User: The target is a Clp R domain-containing protein.

Target sequence: MMNNYNIERICTSSAERALLFAKEEARSFGHDVDARHLILGLLKEGKGIGAKHLNHMRVSAESVRELVQEAPKTTAYFRVGLQNHLERAFEECMRLGHDFIGSEHLLLSILDDGDNCEIFRRLKVDPSAERNNLLRLLGS

Starting nanobody, numbered sequentially along the chain: QVQLVESGGALVQPGGSLRLSCAASGFTLSNRIVRWYRQAPGKEREWVAGMVPRGSLPSYEDSVKGRFTISRDDARNTVYLQMNSLKPEDTAVYYCNVSLSENYWGQGTQVTVSS

This is the structural model for those sequences.
Amino acid sequence: MMNNYNIERICTSSAERALLFAKEEARSFGHDVDARHLILGLLKEGKGIGAKHLNHMRVSAESVRELVQEAPKTTAYFRVGLQNHLERAFEECMRLGHDFIGSEHLLLSILDDGDNCEIFRRLKVDPSAERNNLLRLLGS
Amino acid sequence: QVQLVESGGALVQPGGSLRLSCAASGFTLSNRIVRWYRQAPGKEREWVAGMVPRGSLPSYEDSVKGRFTISRDDARNTVYLQMNSLKPEDTAVYYCNVSLSENYWGQGTQVTVSS
């Protein structure tokens, strides 16, 4: 029942572009948007805090695209969809006392989601550590 | 004069329920983000719940999900927090906050959960 697109109305330009790119990536594979496409969207957007932090984590578009191509018929890694990630980004935004959802909040939502642990294991990233690194950057 | 005034805090037993209200005066709530925070003795203030402007989409801190419900009544210029299945850990002063454009805080209302 709580399908509320008002979340997108409070997104920054970087977050809006990343979301648009994520939707394009999912569409080109015939997928619903999930964390893999969101990461690709953030990397393609390229300029926001989310993209910069992904680059510090050494996450490449190539490695993420491999995950997208690898499992077109399985949803085991990727059950959490776009609406859930937007709601989690809003939650992160609220927790931080921010008024607008940025690319950083999108990335926080992805790092905090337990269903994405396998994605980050495959990318050789510790999501808890990188979440803490990002939160320190946002707090300082 | 701009004010946010919380009310409804009380002493309740574990498992009980309370409804907090936050009445805004001197400005309108429409187009504003609304949040509830709480601060327990000796702890930092923590975010509890928030809600989008002009919508009904809520968000909650993990420890209160399923137990607390934030709502807003823009016609009455009021924000609510329905708290069910209360636990001693919920004991705190609860503050409402309104943002987007200006940032306003209430004075707080005490909730005590104790047998």

All structures and binding outcomes here are predictions, and none is measured.

Is S59R+S99N+L100V tolerated without loss of affinity?

Advisor: No, predicted affinity falls sharply. Originally, S59 in CDR2 rests against target F90 and E91, while in CDR3, S99 hydrogen-bonds to target D99 and L100 grazes it. The mutant has no reliable pose, so no single replacement can be blamed. The starting design remains the running best.

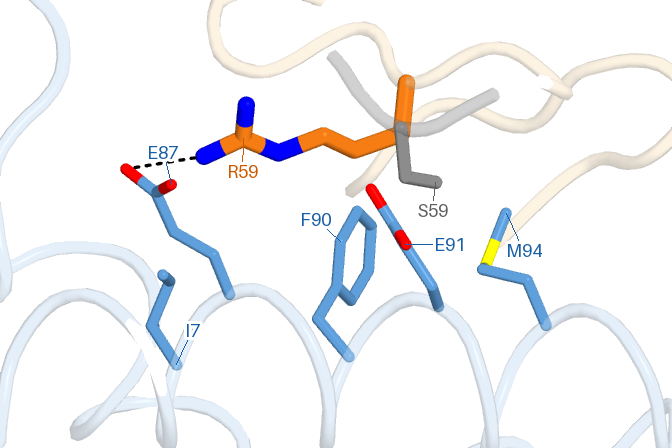
S59R beside target I7, E87, F90, E91 and M94, with the old side chain gray, the new one orange and target residues blue. Each close-up shows one of several predicted models, with close polar atoms joined by dashes; the text follows the consensus of the predictions, so the two can differ.

User: Would swapping the running best for the V52T mutant improve our hit?

Advisor: No, it is a large predicted setback. V52 in CDR2 lies against target F90, and with threonine the binder cannot be placed confidently. The two side chains are similar in size, so a hydroxyl probably suits this hydrophobic spot poorly.

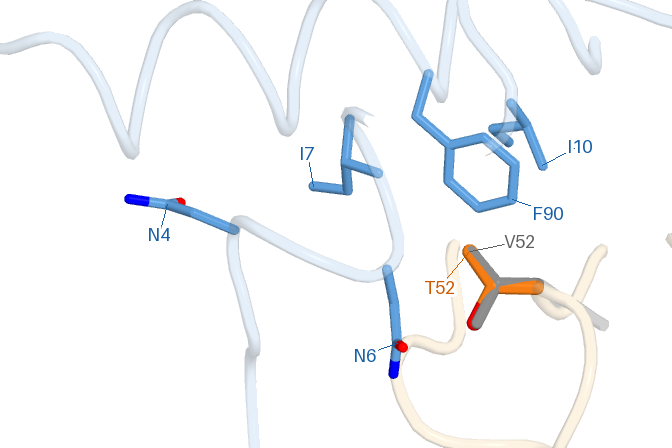
V52T with target N4, N6, I7, I10 and F90.

User: Tell me whether L29I+G55Y+P58V affects binding.

Advisor: It seems to: predicted binding improves greatly, making this the running best. In CDR2, G55 has no steady contact, whereas Y55 lies against target R9 and I10 and forms a backbone hydrogen bond with N6. Binder L57 also gains target I10. Before and after, position 29 in CDR1 lacks steady contact and position 58 only brushes target M2 and F90. The new ring plausibly helps by covering helix surface, but its contribution isn't isolated.

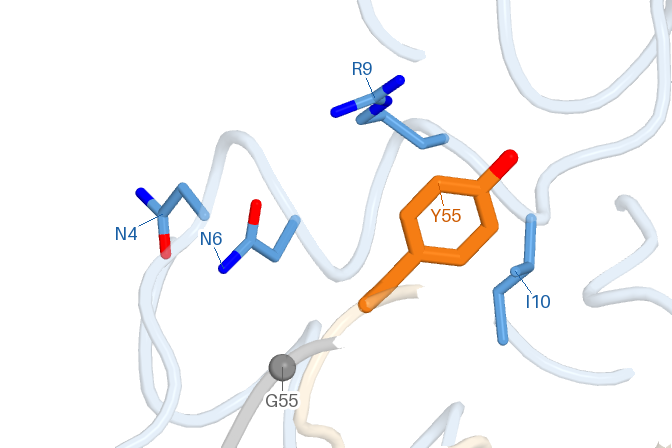
G55Y with target N4, N6, R9 and I10.

User: Does binding survive P53I intact?

Advisor: Yes, and it is predicted to improve, so P53I is carried forward. Neither residue at this CDR2 position contacts the target steadily. Elsewhere, binder V52 gains target I10, while Y55 loses its hydrogen bond to target N6. Removing proline may let the loop settle differently, though the contacts don't clearly explain the gain.

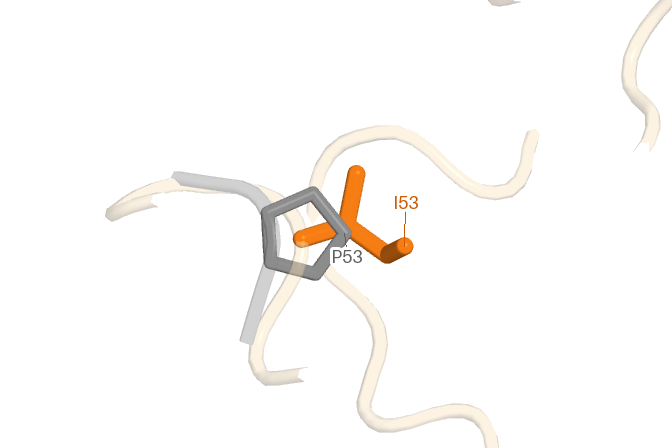
P53I, with no target residue near enough to draw.

User: Is R35S+V52W+Y55W tolerated without loss of affinity?

Advisor: No, much of the computed affinity is lost. In the running best, R35 in CDR1 hydrogen-bonds to the backbone of target M94 and H98, V52 nestles against target I10, F90 and M94, and Y55 covers target R9 and I10. No dependable pose emerges for the mutant. Serine may be too short and tryptophan too bulky, but these effects can't be separated.

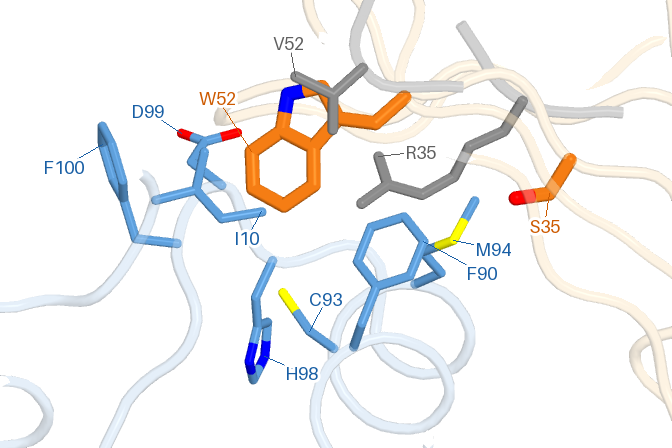
V52W and R35S with target I10, F90, C93, M94, H98, D99 and F100.

User: Would the I33Y mutant improve on the running best?

Advisor: No, the prediction is a major setback. I33 in CDR1 sits against target M94 and D99. Tyrosine keeps those contacts and adds a hydrogen bond to the D99 backbone, but binder V52 loses target I10. The larger ring may disturb neighbouring packing at a cost the new bond cannot repay.

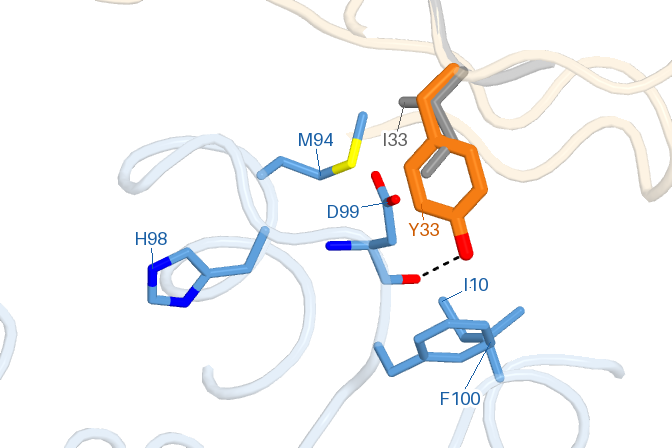
I33Y with target I10, M94, H98, D99 and F100.

User: Tell me whether I33P affects binding.

Advisor: It seems to: modelled binding weakens. Proline still meets target M94 and D99, binder R32 gains a salt bridge with D99, and Y55 regains its backbone hydrogen bond to target N6. These contacts don't account for the decline, though proline might strain CDR1 or fill the space less well than isoleucine.

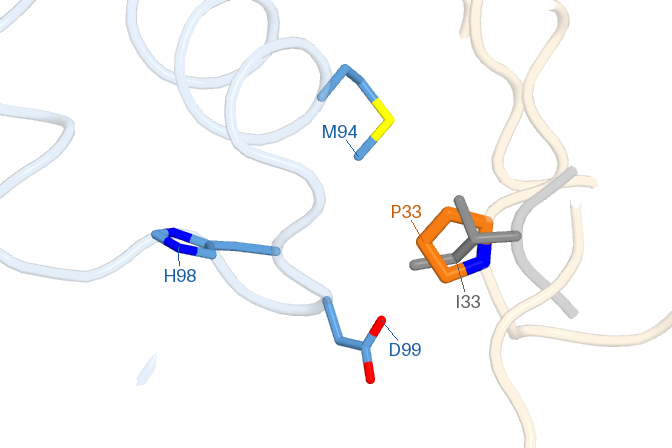
I33P with target M94, H98 and D99.

User: Does binding survive L57N intact?

Advisor: No, it is predicted to weaken greatly. L57 in CDR2 contacts target M2, N6, I7, I10 and F90. Asparagine hydrogen-bonds to the backbone of target Y5 but retains only F90 from that patch, and binder V52 loses target I10. A polar amide appears to be a poor substitute for leucine on this largely greasy surface.

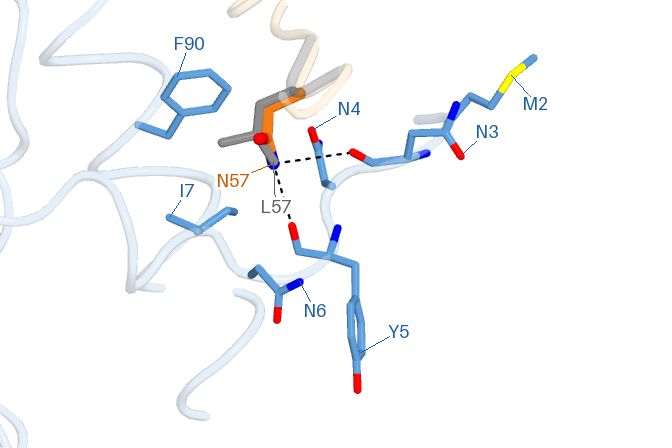
L57N with target M2, N3, N4, Y5, N6, I7 and F90.

User: Is R35Q+L57F+S99T tolerated without loss of affinity?

Advisor: No, expected affinity drops steeply. The replacements affect R35's hydrogen bonds to the target backbone, L57's hydrophobic patch and S99's now marginal contact with target D99. Glutamine lacks arginine's reach and charge, and phenylalanine may crowd leucine's site, but without a trustworthy pose the cause stays uncertain.

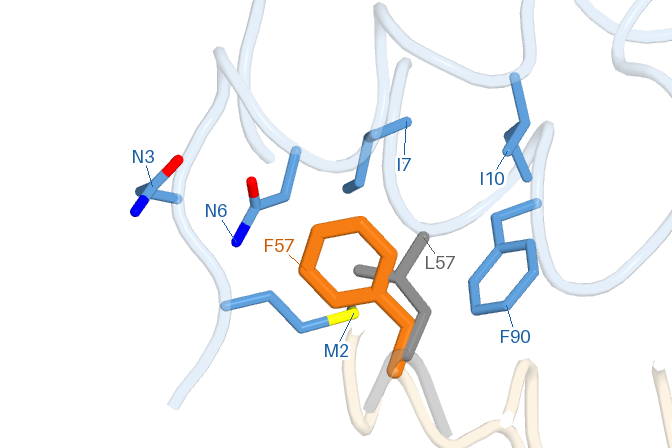
L57F laid onto the earlier design's pose, with target M2, N3, N6, I7, I10 and F90.

User: Would swapping the running best for R35G+Y55F+V58I improve our hit?

Advisor: No, it is a severe computed setback, with no convincing bound arrangement. Glycine removes the side chain that reaches target M94, G97 and H98. The CDR2 replacements are milder, keeping a ring where Y55 meets target R9 and I10 and enlarging V58, which skims target M2 and F90. R35G is the likeliest cause on chemical grounds, but it isn't tested alone.

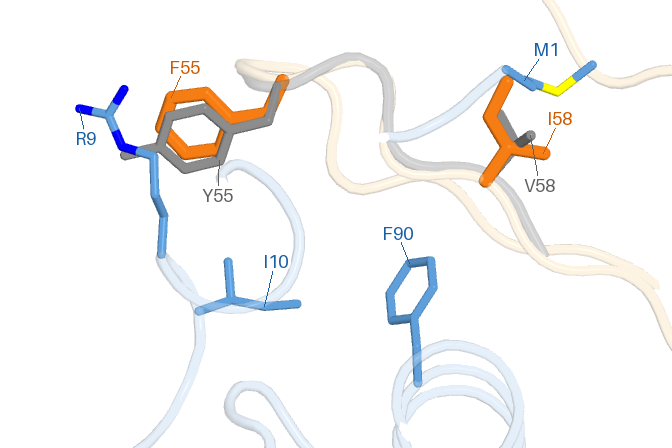
Y55F and V58I laid onto the earlier design's pose, with target M1, R9, I10 and F90.

User: Tell me whether R35Q+Y55N+L57V affects binding.

Advisor: It seems to: predicted binding is far weaker, and the mutant's placement is unresolved. It gives up the arginine that bonds to the target backbone, removes the ring over target R9 and I10, and shortens the leucine spanning target M2, I7 and F90. Any of these could contribute.

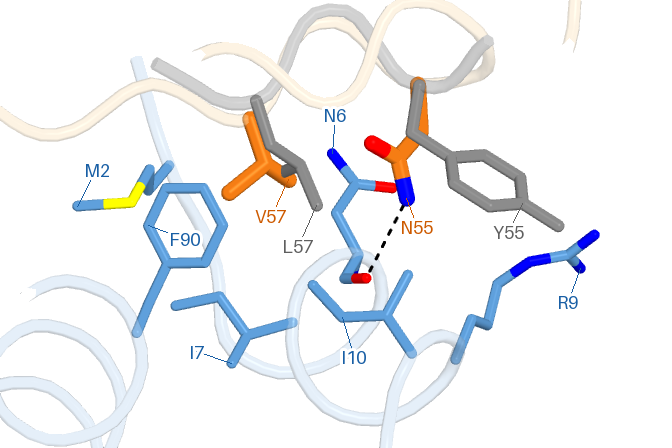
L57V and Y55N with target M2, N6, I7, R9, I10 and F90.

User: Does binding survive S59D intact?

Advisor: No, modelled binding weakens substantially. S59 in CDR2 rests on target F90. Aspartate keeps that contact but also presses against target E91, bringing negative charges together. Repulsion is the likely explanation, especially as binder D62 already lies near E91.

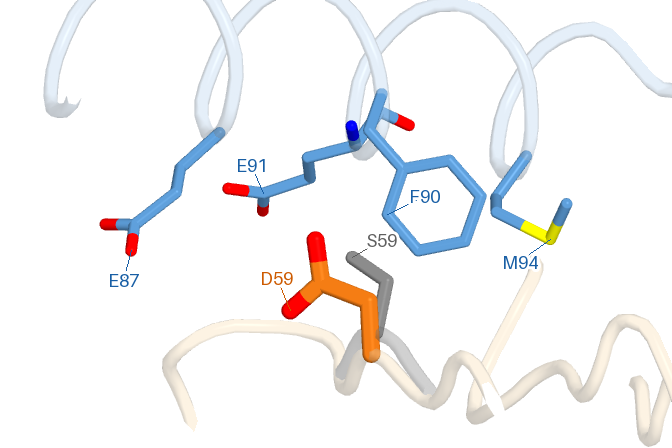
S59D with target E87, F90, E91 and M94.

User: Is I53V+S99K+E102R tolerated without loss of affinity?

Advisor: Yes, predicted affinity is about unchanged, and the running best stays. Binder positions 53 in CDR2 and 102 in CDR3 have no steady contact before or after. S99 grazes target D99, and K99 merely grazes target G97 and D99. The added positive charge seems too peripheral to matter.

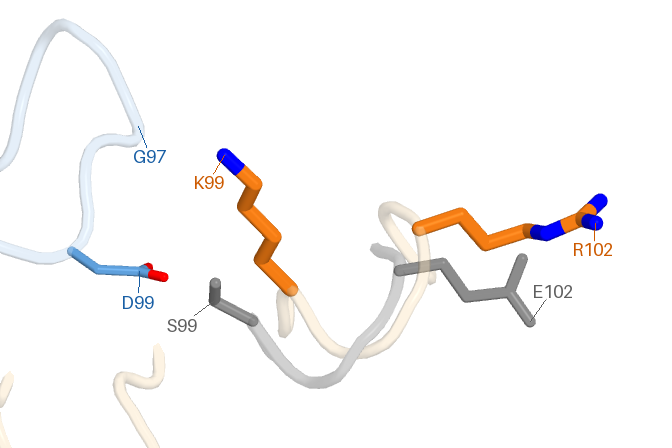
S99K and E102R with target G97 and D99.

User: Would the R35K mutant improve our hit?

Advisor: No, it is a large predicted step back. Lysine keeps the positive charge, the packing against target M94 and the hydrogen bond to the H98 backbone. It loses the bond to the M94 backbone and the contact with target G97. This suggests that charge is not enough, and that the site needs arginine's broad guanidinium group to bridge backbone carbonyls.

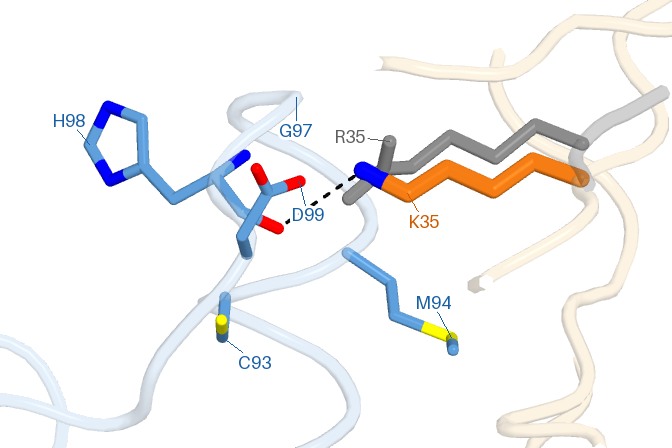
R35K with target C93, M94, G97, H98 and D99.

User: Tell me whether Y55F affects binding.

Advisor: It doesn't appear to: computed binding is about the same, and Y55 is retained. Phenylalanine covers target R9 and I10 as tyrosine does, suggesting that the ring matters more than the hydroxyl. Binder E61 also comes near the like-charged target E91, with no evident net cost.

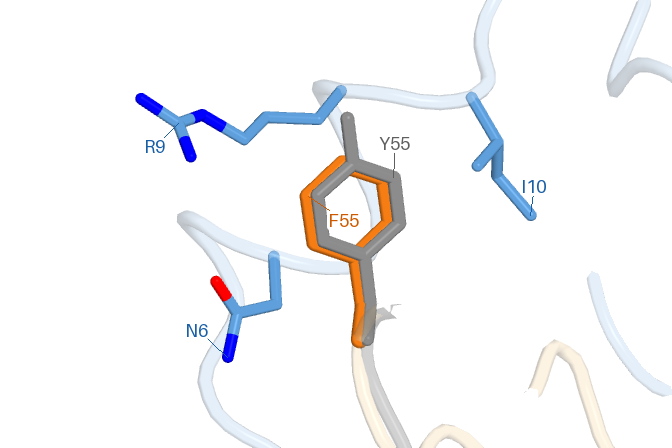
Y55F with target N6, R9 and I10.

User: Which design is best overall?

Advisor: The one carrying L29I+P53I+G55Y+P58V, which has a confidently modelled interface and is predicted to bind far better than the start.

Its sequence: QVQLVESGGALVQPGGSLRLSCAASGFTISNRIVRWYRQAPGKEREWVAGMVIRYSLVSYEDSVKGRFTISRDDARNTVYLQMNSLKPEDTAVYYCNVSLSENYWGQGTQVTVSS

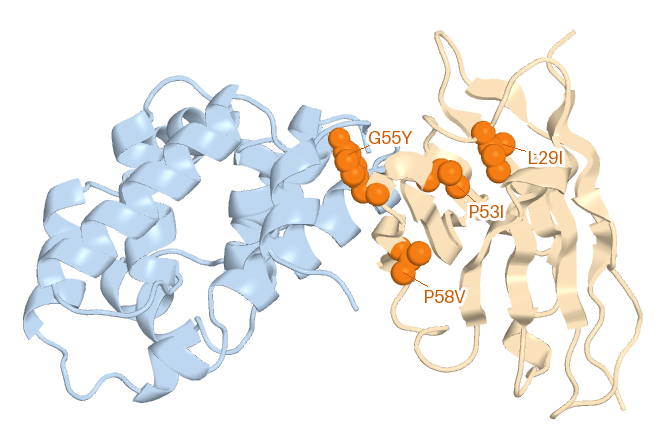
The whole final complex, with the target pale blue, the binder pale orange and side chains that differ from the start as orange spheres.

User: What does this target want from a binder?

Advisor: The predictions favor hydrophobic CDR2 side chains over the target's helices: valine at 52 against target I10, F90 and M94, leucine at 57 across target M2, N6, I7, I10 and F90, and tyrosine or phenylalanine at 55 over target R9 and I10. Isoleucine is preferred to proline at 53, perhaps through loop shape. In CDR1, they favor arginine at 35, bonding to the backbone of target M94 and H98, and isoleucine at 33 against target M94 and D99.

The framework also takes part, with W47 against target E91, M94 and R95 and K65 forming a salt bridge with E91, though neither is varied. CDR3 makes little contact.

The predictions argue against polar replacements at binder positions 52 and 57, tyrosine or proline at 33, an acid in place of the small serine at 59, and giving up R35, even for lysine. They also favor preserving hydrophobic packing over trading it for a new hydrogen bond.